# Minibinder designs against Septicolysin

Septicolysin target sequence: MKTIPLAEAVKLKSILTKKISELIKEIHLVSNAVVEKGKDPKPSGRKLTEVEAELAQVRKDSRTLDKLIYRANIDYTLTFKDEELAIVEAIELASQLRAEASLCKDLGMAEKETLYHSTGDSVIFYKMAMYDPAEYRHRANELEKEAHRLSNLINAKNYQVQVEFDDSRYF

Starting binder sequence: SDDDDDQELFDAGLVSLKMIVFMFQSLGNDEDAEEVIETLKDAKADFVNEMNGRNPELLKQYDAAYDKIMAVVKAELQ

Modelled complex:
């Protein structure tokens, strides 16, 4: 019974996706021949049926990998800040932390107050931040660190988790 | 049922896309952003082919999720 790390299963999924695209191109290449009038066609490569059979096999393996990756993302957990998270939950949290960091960084670029408009009359307007921009810059930095720590935990888990798949057809 | 099988195909396909993008973002893998974009496009084409015209509501949901995932990768290209 052969197993590979989840991280390698994901890499293999990408390889198979590309291979399916290439096999479809090969089908178009070998499905027709340019033939001189009055002569028999000459094969331009592998038999069409052989390419079709390989495509069917690679497609089967691709959806098998999808199922195994999906199952692993649900069934395996890691601990982050005293919370147990499935891999799929941890990936979403990492994305959410990065999005929040970006929002805080954007807000942190403002100045506390800036001159908004002065038309030369006696009324001066200021554009004022309704928060402390420096505090938000600090918060952005902390969220980025937190996201990085979580991503490292996820990556470590992805190399520890094994999925049952025989990759010998492709390596 | 056939609807349950389609839902599982949808769920598994999306998780695979998210894992591919996560590994790109987190490890600085050997692929550049353009290669990841092409992988995502090819994966969508495969999902559409696998569905073979079944369940247009799931295809709409897949397209929406795919667009969000693709936008993330394209934003990091800039």

Every structure and outcome described here was predicted by computation, and none has been tested in the laboratory.

## Binder positions facing the target's N-terminal region

The first design carried I20Y and ranked far worse than the start. In binder helix 1, I20 had only grazed target V10, K13 and S14. With tyrosine there, the binder could not be placed reliably. The larger ring may not have fitted, although such light contacts do not explain so large a drop.

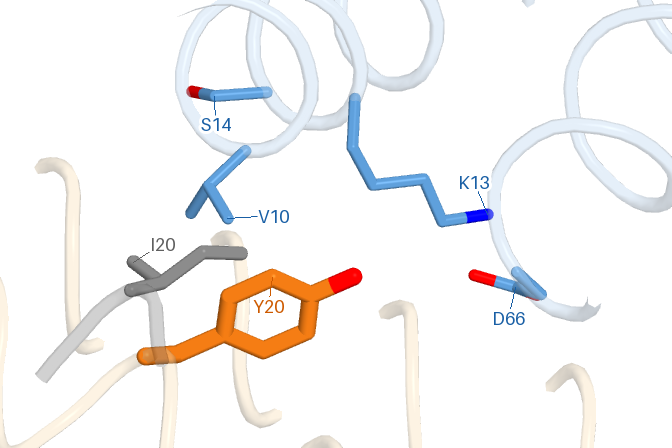
Binder mutation I20Y beside target V10, K13, S14 and D66, with the old side chain in gray, the new one in orange and target residues in blue. Here and below, any dashes link polar atoms that lie close in one sampled model; the discussion ignores those that don't recur across predictions.

M19Q+Q25L, both in helix 1, gave a much poorer predicted binder than the start. Binder M19 had nestled among target L6, V10, N73 and I91, whereas Q25 had just reached target R98. No dependable binding arrangement emerged. A polar amide plausibly suited the largely hydrophobic patch less well than methionine, but the effects of the two mutations could not be separated.

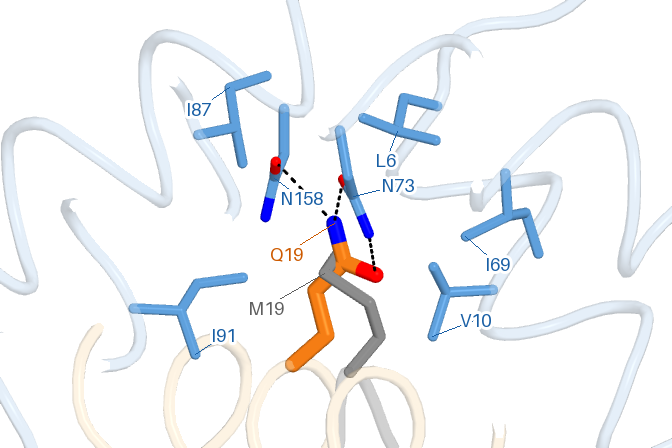
Binder mutation M19Q with nearby target residues, including L6, V10, I69, N73 and I91.

In helix 2, A43S was far inferior by the score, so the starting design remained the current lead. Binder A43 had made only glancing contact with target T17, and the serine variant's placement was uncertain. Serine favors helices less than alanine does, which may have mattered, but the contact itself offered little explanation.

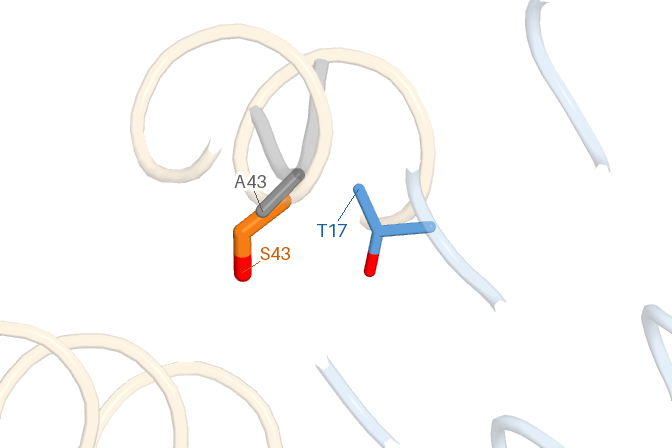
The A43S variant laid onto the earlier design's pose, next to target T17.

## Target R59 and the binder's methionines

N49Y, also in helix 2, ranked better than the start and became the current lead. Binder N49 had scarcely reached target R59, whereas Y49 lay against it and formed a hydrogen bond with it. Tyrosine offers an arginine both a broad ring to rest on and a hydroxyl to bond with, which probably accounted for the gain. Y49 was carried forward.

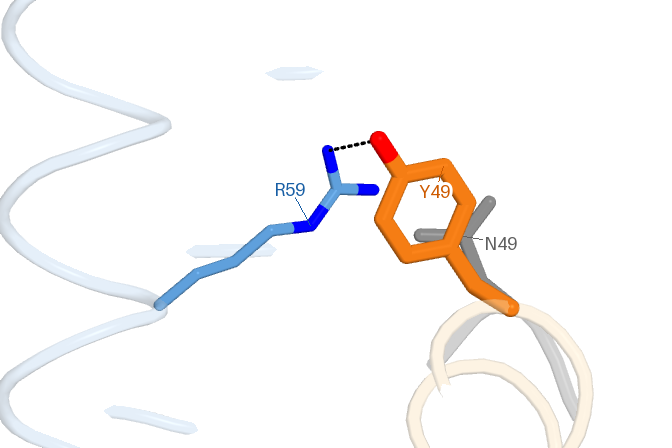
Binder mutation N49Y beside target R59.

M23R+E50D was predicted to destabilize the complex greatly relative to the new lead. Binder M23 had rested against target A7, V10 and K11, and E50, in helix 2, had formed a salt bridge with target R63. The variant had no reliable pose. Arginine would bring positive charge close to target K11, and the shorter aspartate might fall short of R63, so either could have been responsible.

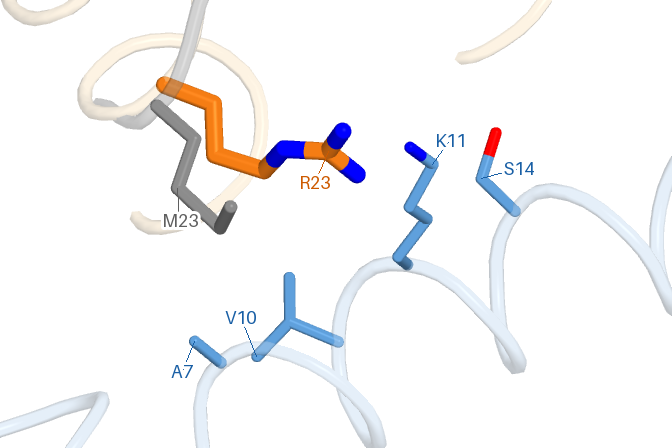
Binder mutation M23R with target A7, V10, K11 and S14.

Replacing both interface methionines, in M19A+M23Y, ranked far below the current lead. Binder M19 had touched target L6, V10, I69, N73 and I91, but A19 reached only V10. Y23 kept target V10 and K11 while losing A7. Elsewhere, binder I20 and F24 gained contact with target K13 and S14, respectively, while binder S16, L27 and T39 lost their packing against target K13, N155 and T17. The pattern suggested an underfilled hydrophobic patch and a shifted binder, with new contacts that did not compensate.

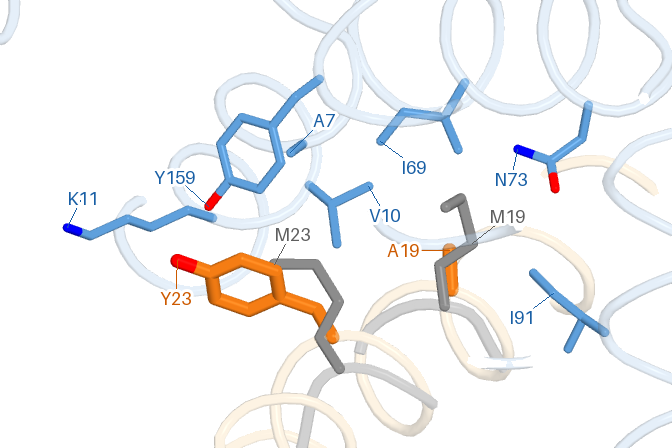
Binder mutations M19A+M23Y among target residues including A7, V10, K11, I69, N73 and I91.

## Around target Y70, N155 and R63

E8D+A12S, early in helix 1, made a far poorer predicted binder than the current lead. Binder E8 had brushed target K67, and A12 had sat against target D66 and Y70. The variant could not be positioned with confidence. Both replacements are less helix-friendly than the originals, but this design alone could not show which one mattered.

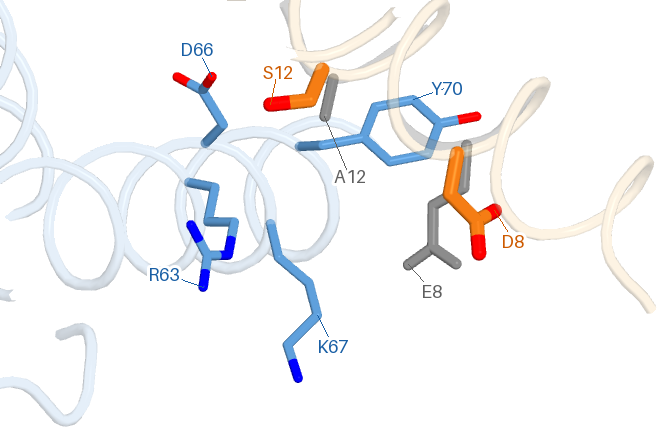
The E8D+A12S variant laid onto the earlier design's pose, with target R63, D66, K67 and Y70.

D11W+S26Y ranked about level with the current lead and was not kept. Binder W11 lay against target Y70, as D11 had. At the other end of helix 1, S26 had hydrogen-bonded to target N155; Y26 instead bonded to target N152 and spread across S151, N152 and N155. Meanwhile, binder F22 and L27 lost their packing against N155. The larger side chains seemed to have exchanged contacts with no net benefit.

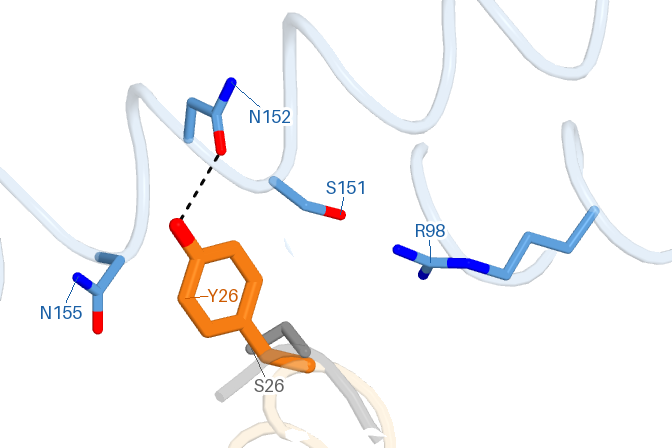
Binder mutation S26Y with target R98, S151, N152 and N155.

By the score, E50Y was greatly inferior to the current lead. It removed the helix 2 carboxylate that had paired with target R63, and the binding arrangement became uncertain. Tyrosine had suited neighboring binder position 49, but a neutral ring presumably could not substitute for the salt bridge here.

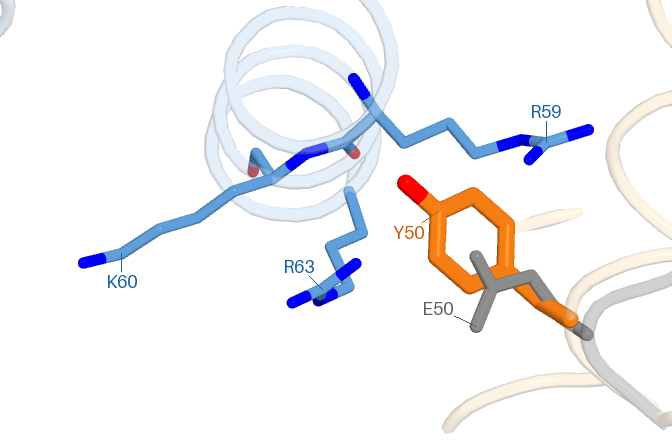
The E50Y variant laid onto the earlier design's pose, near target R59, K60 and R63.

A12V+M19R ranked far worse than the current lead. Binder A12 had fitted against target D66 and Y70, and M19 had occupied the patch around target V10 and I91. No trustworthy pose was obtained. Burying a charge in that mostly nonpolar patch would be costly, and branched valine might have crowded the alanine's site, but neither effect was isolated.

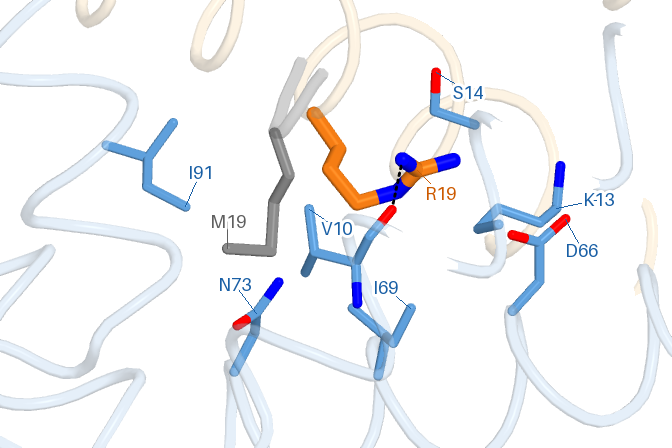
Binder mutation M19R with target residues including V10, K13, D66, I69, N73 and I91.

D11E was predicted to destabilize the complex severely compared with the current lead. Binder D11 had leaned on target Y70, while the glutamate variant could not be placed reliably. The contacts did not explain this: the charge was unchanged, and much bulkier tryptophan had been tolerated here alongside S26Y.

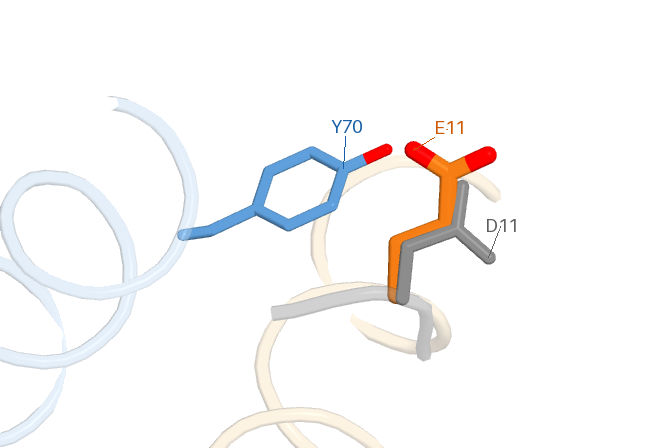
The D11E variant laid onto the earlier design's pose, beside target Y70.

With one mutation in each of helices 1 and 2, A12L+A43D was a much poorer predicted binder than the current lead. Binder A12 had adjoined target D66 and Y70, and A43 had lightly touched target T17. The variant's position on the target was unresolved. Leucine may have been too bulky, while aspartate, like serine before it, may have been a poor helical substitute at position 43.

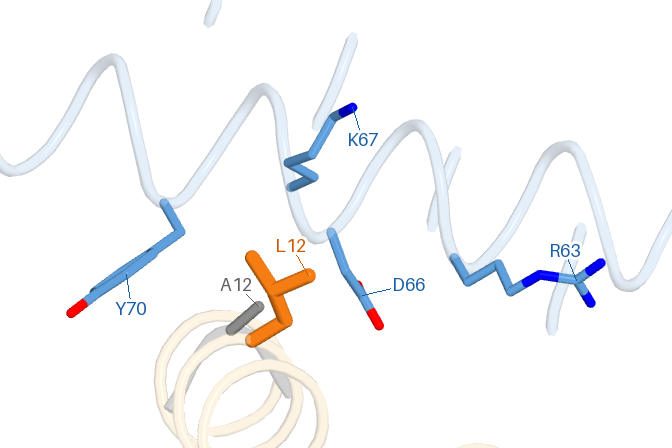
Binder mutation A12L, with the variant laid onto the earlier design's pose, near target R63, D66, K67 and Y70.

## Helix 2 opposite target I20, R59 and R63

E50V ranked far below the current lead. Valine could not reproduce the salt bridge from binder E50 to target R63, and no convincing complex was modelled. Together with E50Y and the design containing E50D, this suggested that the position needed both negative charge and the reach of glutamate.

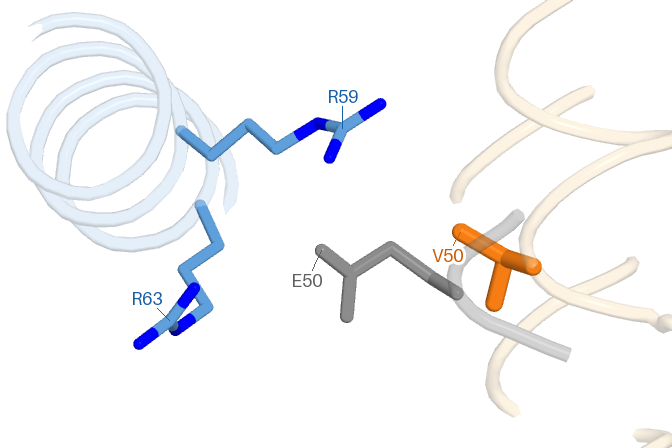
Binder mutation E50V with target R59 and R63.

D46E+Y49Q proved far inferior to the current lead by the score. Binder D46 had rested on target I20 and Y49 had engaged target R59, but neither replacement held a steady contact. The salt bridge from binder E50 to target R63 also disappeared, as did the contact between binder L27 and target N155. This stretch of helix 2 appeared to have loosened, through either mutation or both.

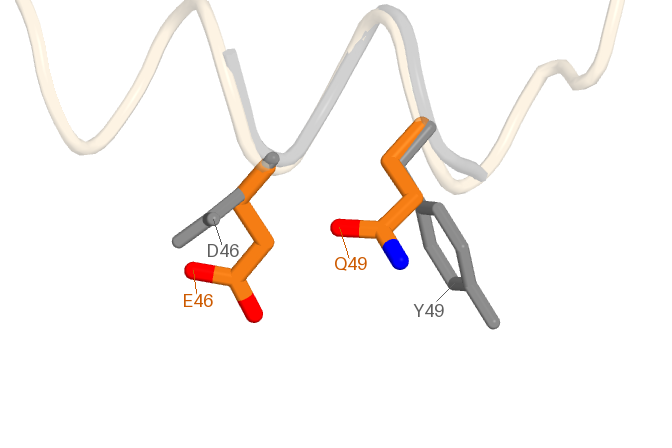
Binder mutations D46E+Y49Q, with the old binder laid onto the new pose and no target residue close enough to be drawn.

D46G alone gave a far poorer predicted binder than the current lead. It removed the side chain that had met target I20, and the binder's placement became doubtful. Glycine also makes helices more flexible, so the cost could have come from lost packing, a less stable helix 2, or both.

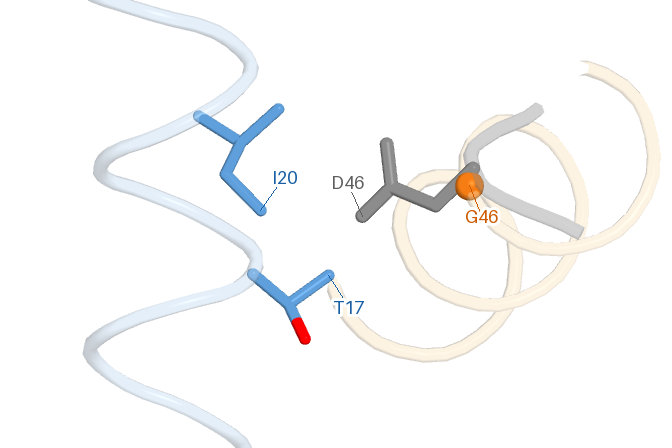
The D46G variant laid onto the earlier design's pose, with target T17 and I20.

## Helix 1 and the adjoining loop

V15T+G28D was predicted to stabilize the complex relative to the current lead and took its place, with both mutations carried forward. In helix 1, binder T15 kept the contacts that similarly shaped valine had made with target Y70 and N73. In the loop, G28 had lacked a steady partner, whereas D28 lay against target Y159 and hydrogen-bonded to it. Binder Q25 also settled against target R98. The new loop contact was a plausible source of the gain, though neither mutation was tried alone.

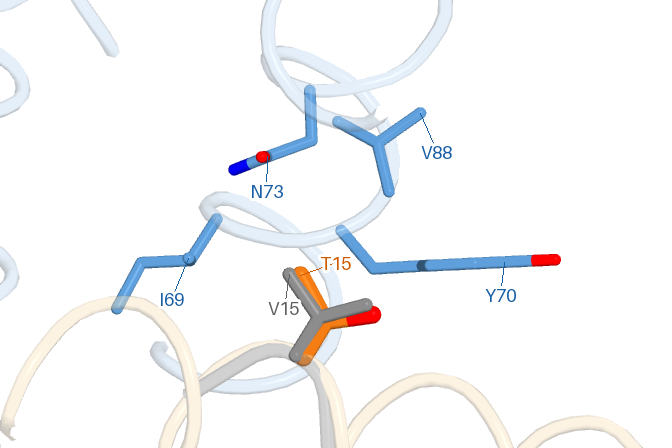
Binder mutation V15T with target I69, Y70, N73 and V88.

A12S left the ranking essentially unchanged, and the current lead kept its alanine. Binder S12 met target D66 and Y70 just as A12 had, so another small side chain apparently fitted. This pointed toward E8D, or the combination, as the problem in E8D+A12S, although the lead had changed in between.

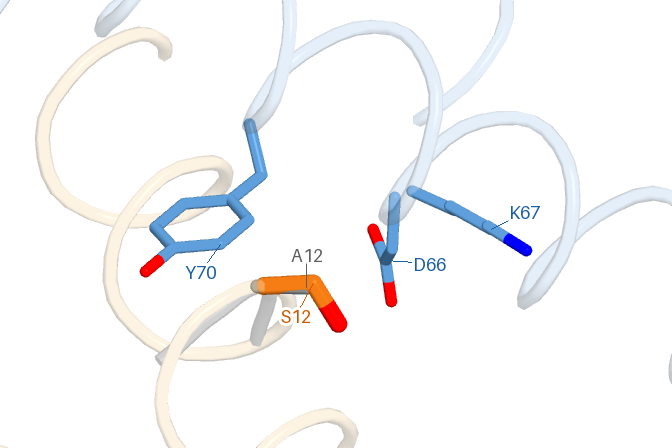
Binder mutation A12S with target D66, K67 and Y70.

## The interface as a whole

The best design was V15T+G28D+N49Y, which ranked far better than the start and had a confidently predicted interface.

Final binder sequence: SDDDDDQELFDAGLTSLKMIVFMFQSLDNDEDAEEVIETLKDAKADFVYEMNGRNPELLKQYDAAYDKIMAVVKAELQ

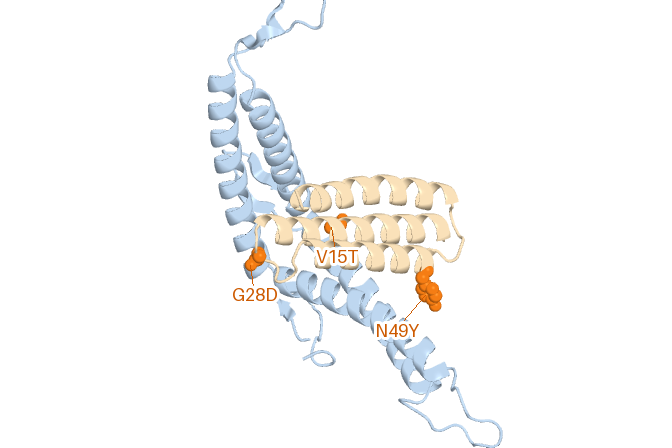
The whole final complex, with the target in pale blue, the binder in pale orange and the side chains that differ from the start as orange spheres.

On binder helix 1, the predictions favored a hydrophobic center: M19 against target L6, V10, I69, N73 and I91, and M23 against target A7, V10 and K11. Every design that replaced either methionine ranked far worse, though each carried two mutations. Binder F22, never varied, extended this surface to target I91, S151, I154 and N155. Around target D66 and Y70, the favored designs had small alanine or serine at binder position 12, threonine or valine at 15, and a hydrogen bond from binder S16 to target D66.

Around that center, the predictions favored side chains able to reach specific polar partners: binder Y49 for target R59, E50 for target R63 and, with less certain credit, D28 for target Y159. They also favored retaining binder D46 against target I20. They argued against polar, charged or very small residues at binder position 19, a shorter or uncharged residue at 50, glycine at 46 and replacing A43 with serine or aspartate. Paired mutations raised a similar caution about bulk at position 12. Binder I20Y and D11E were also strongly disfavored, showing that neither a light contact nor a conservative substitution made a mutation safe in these predictions.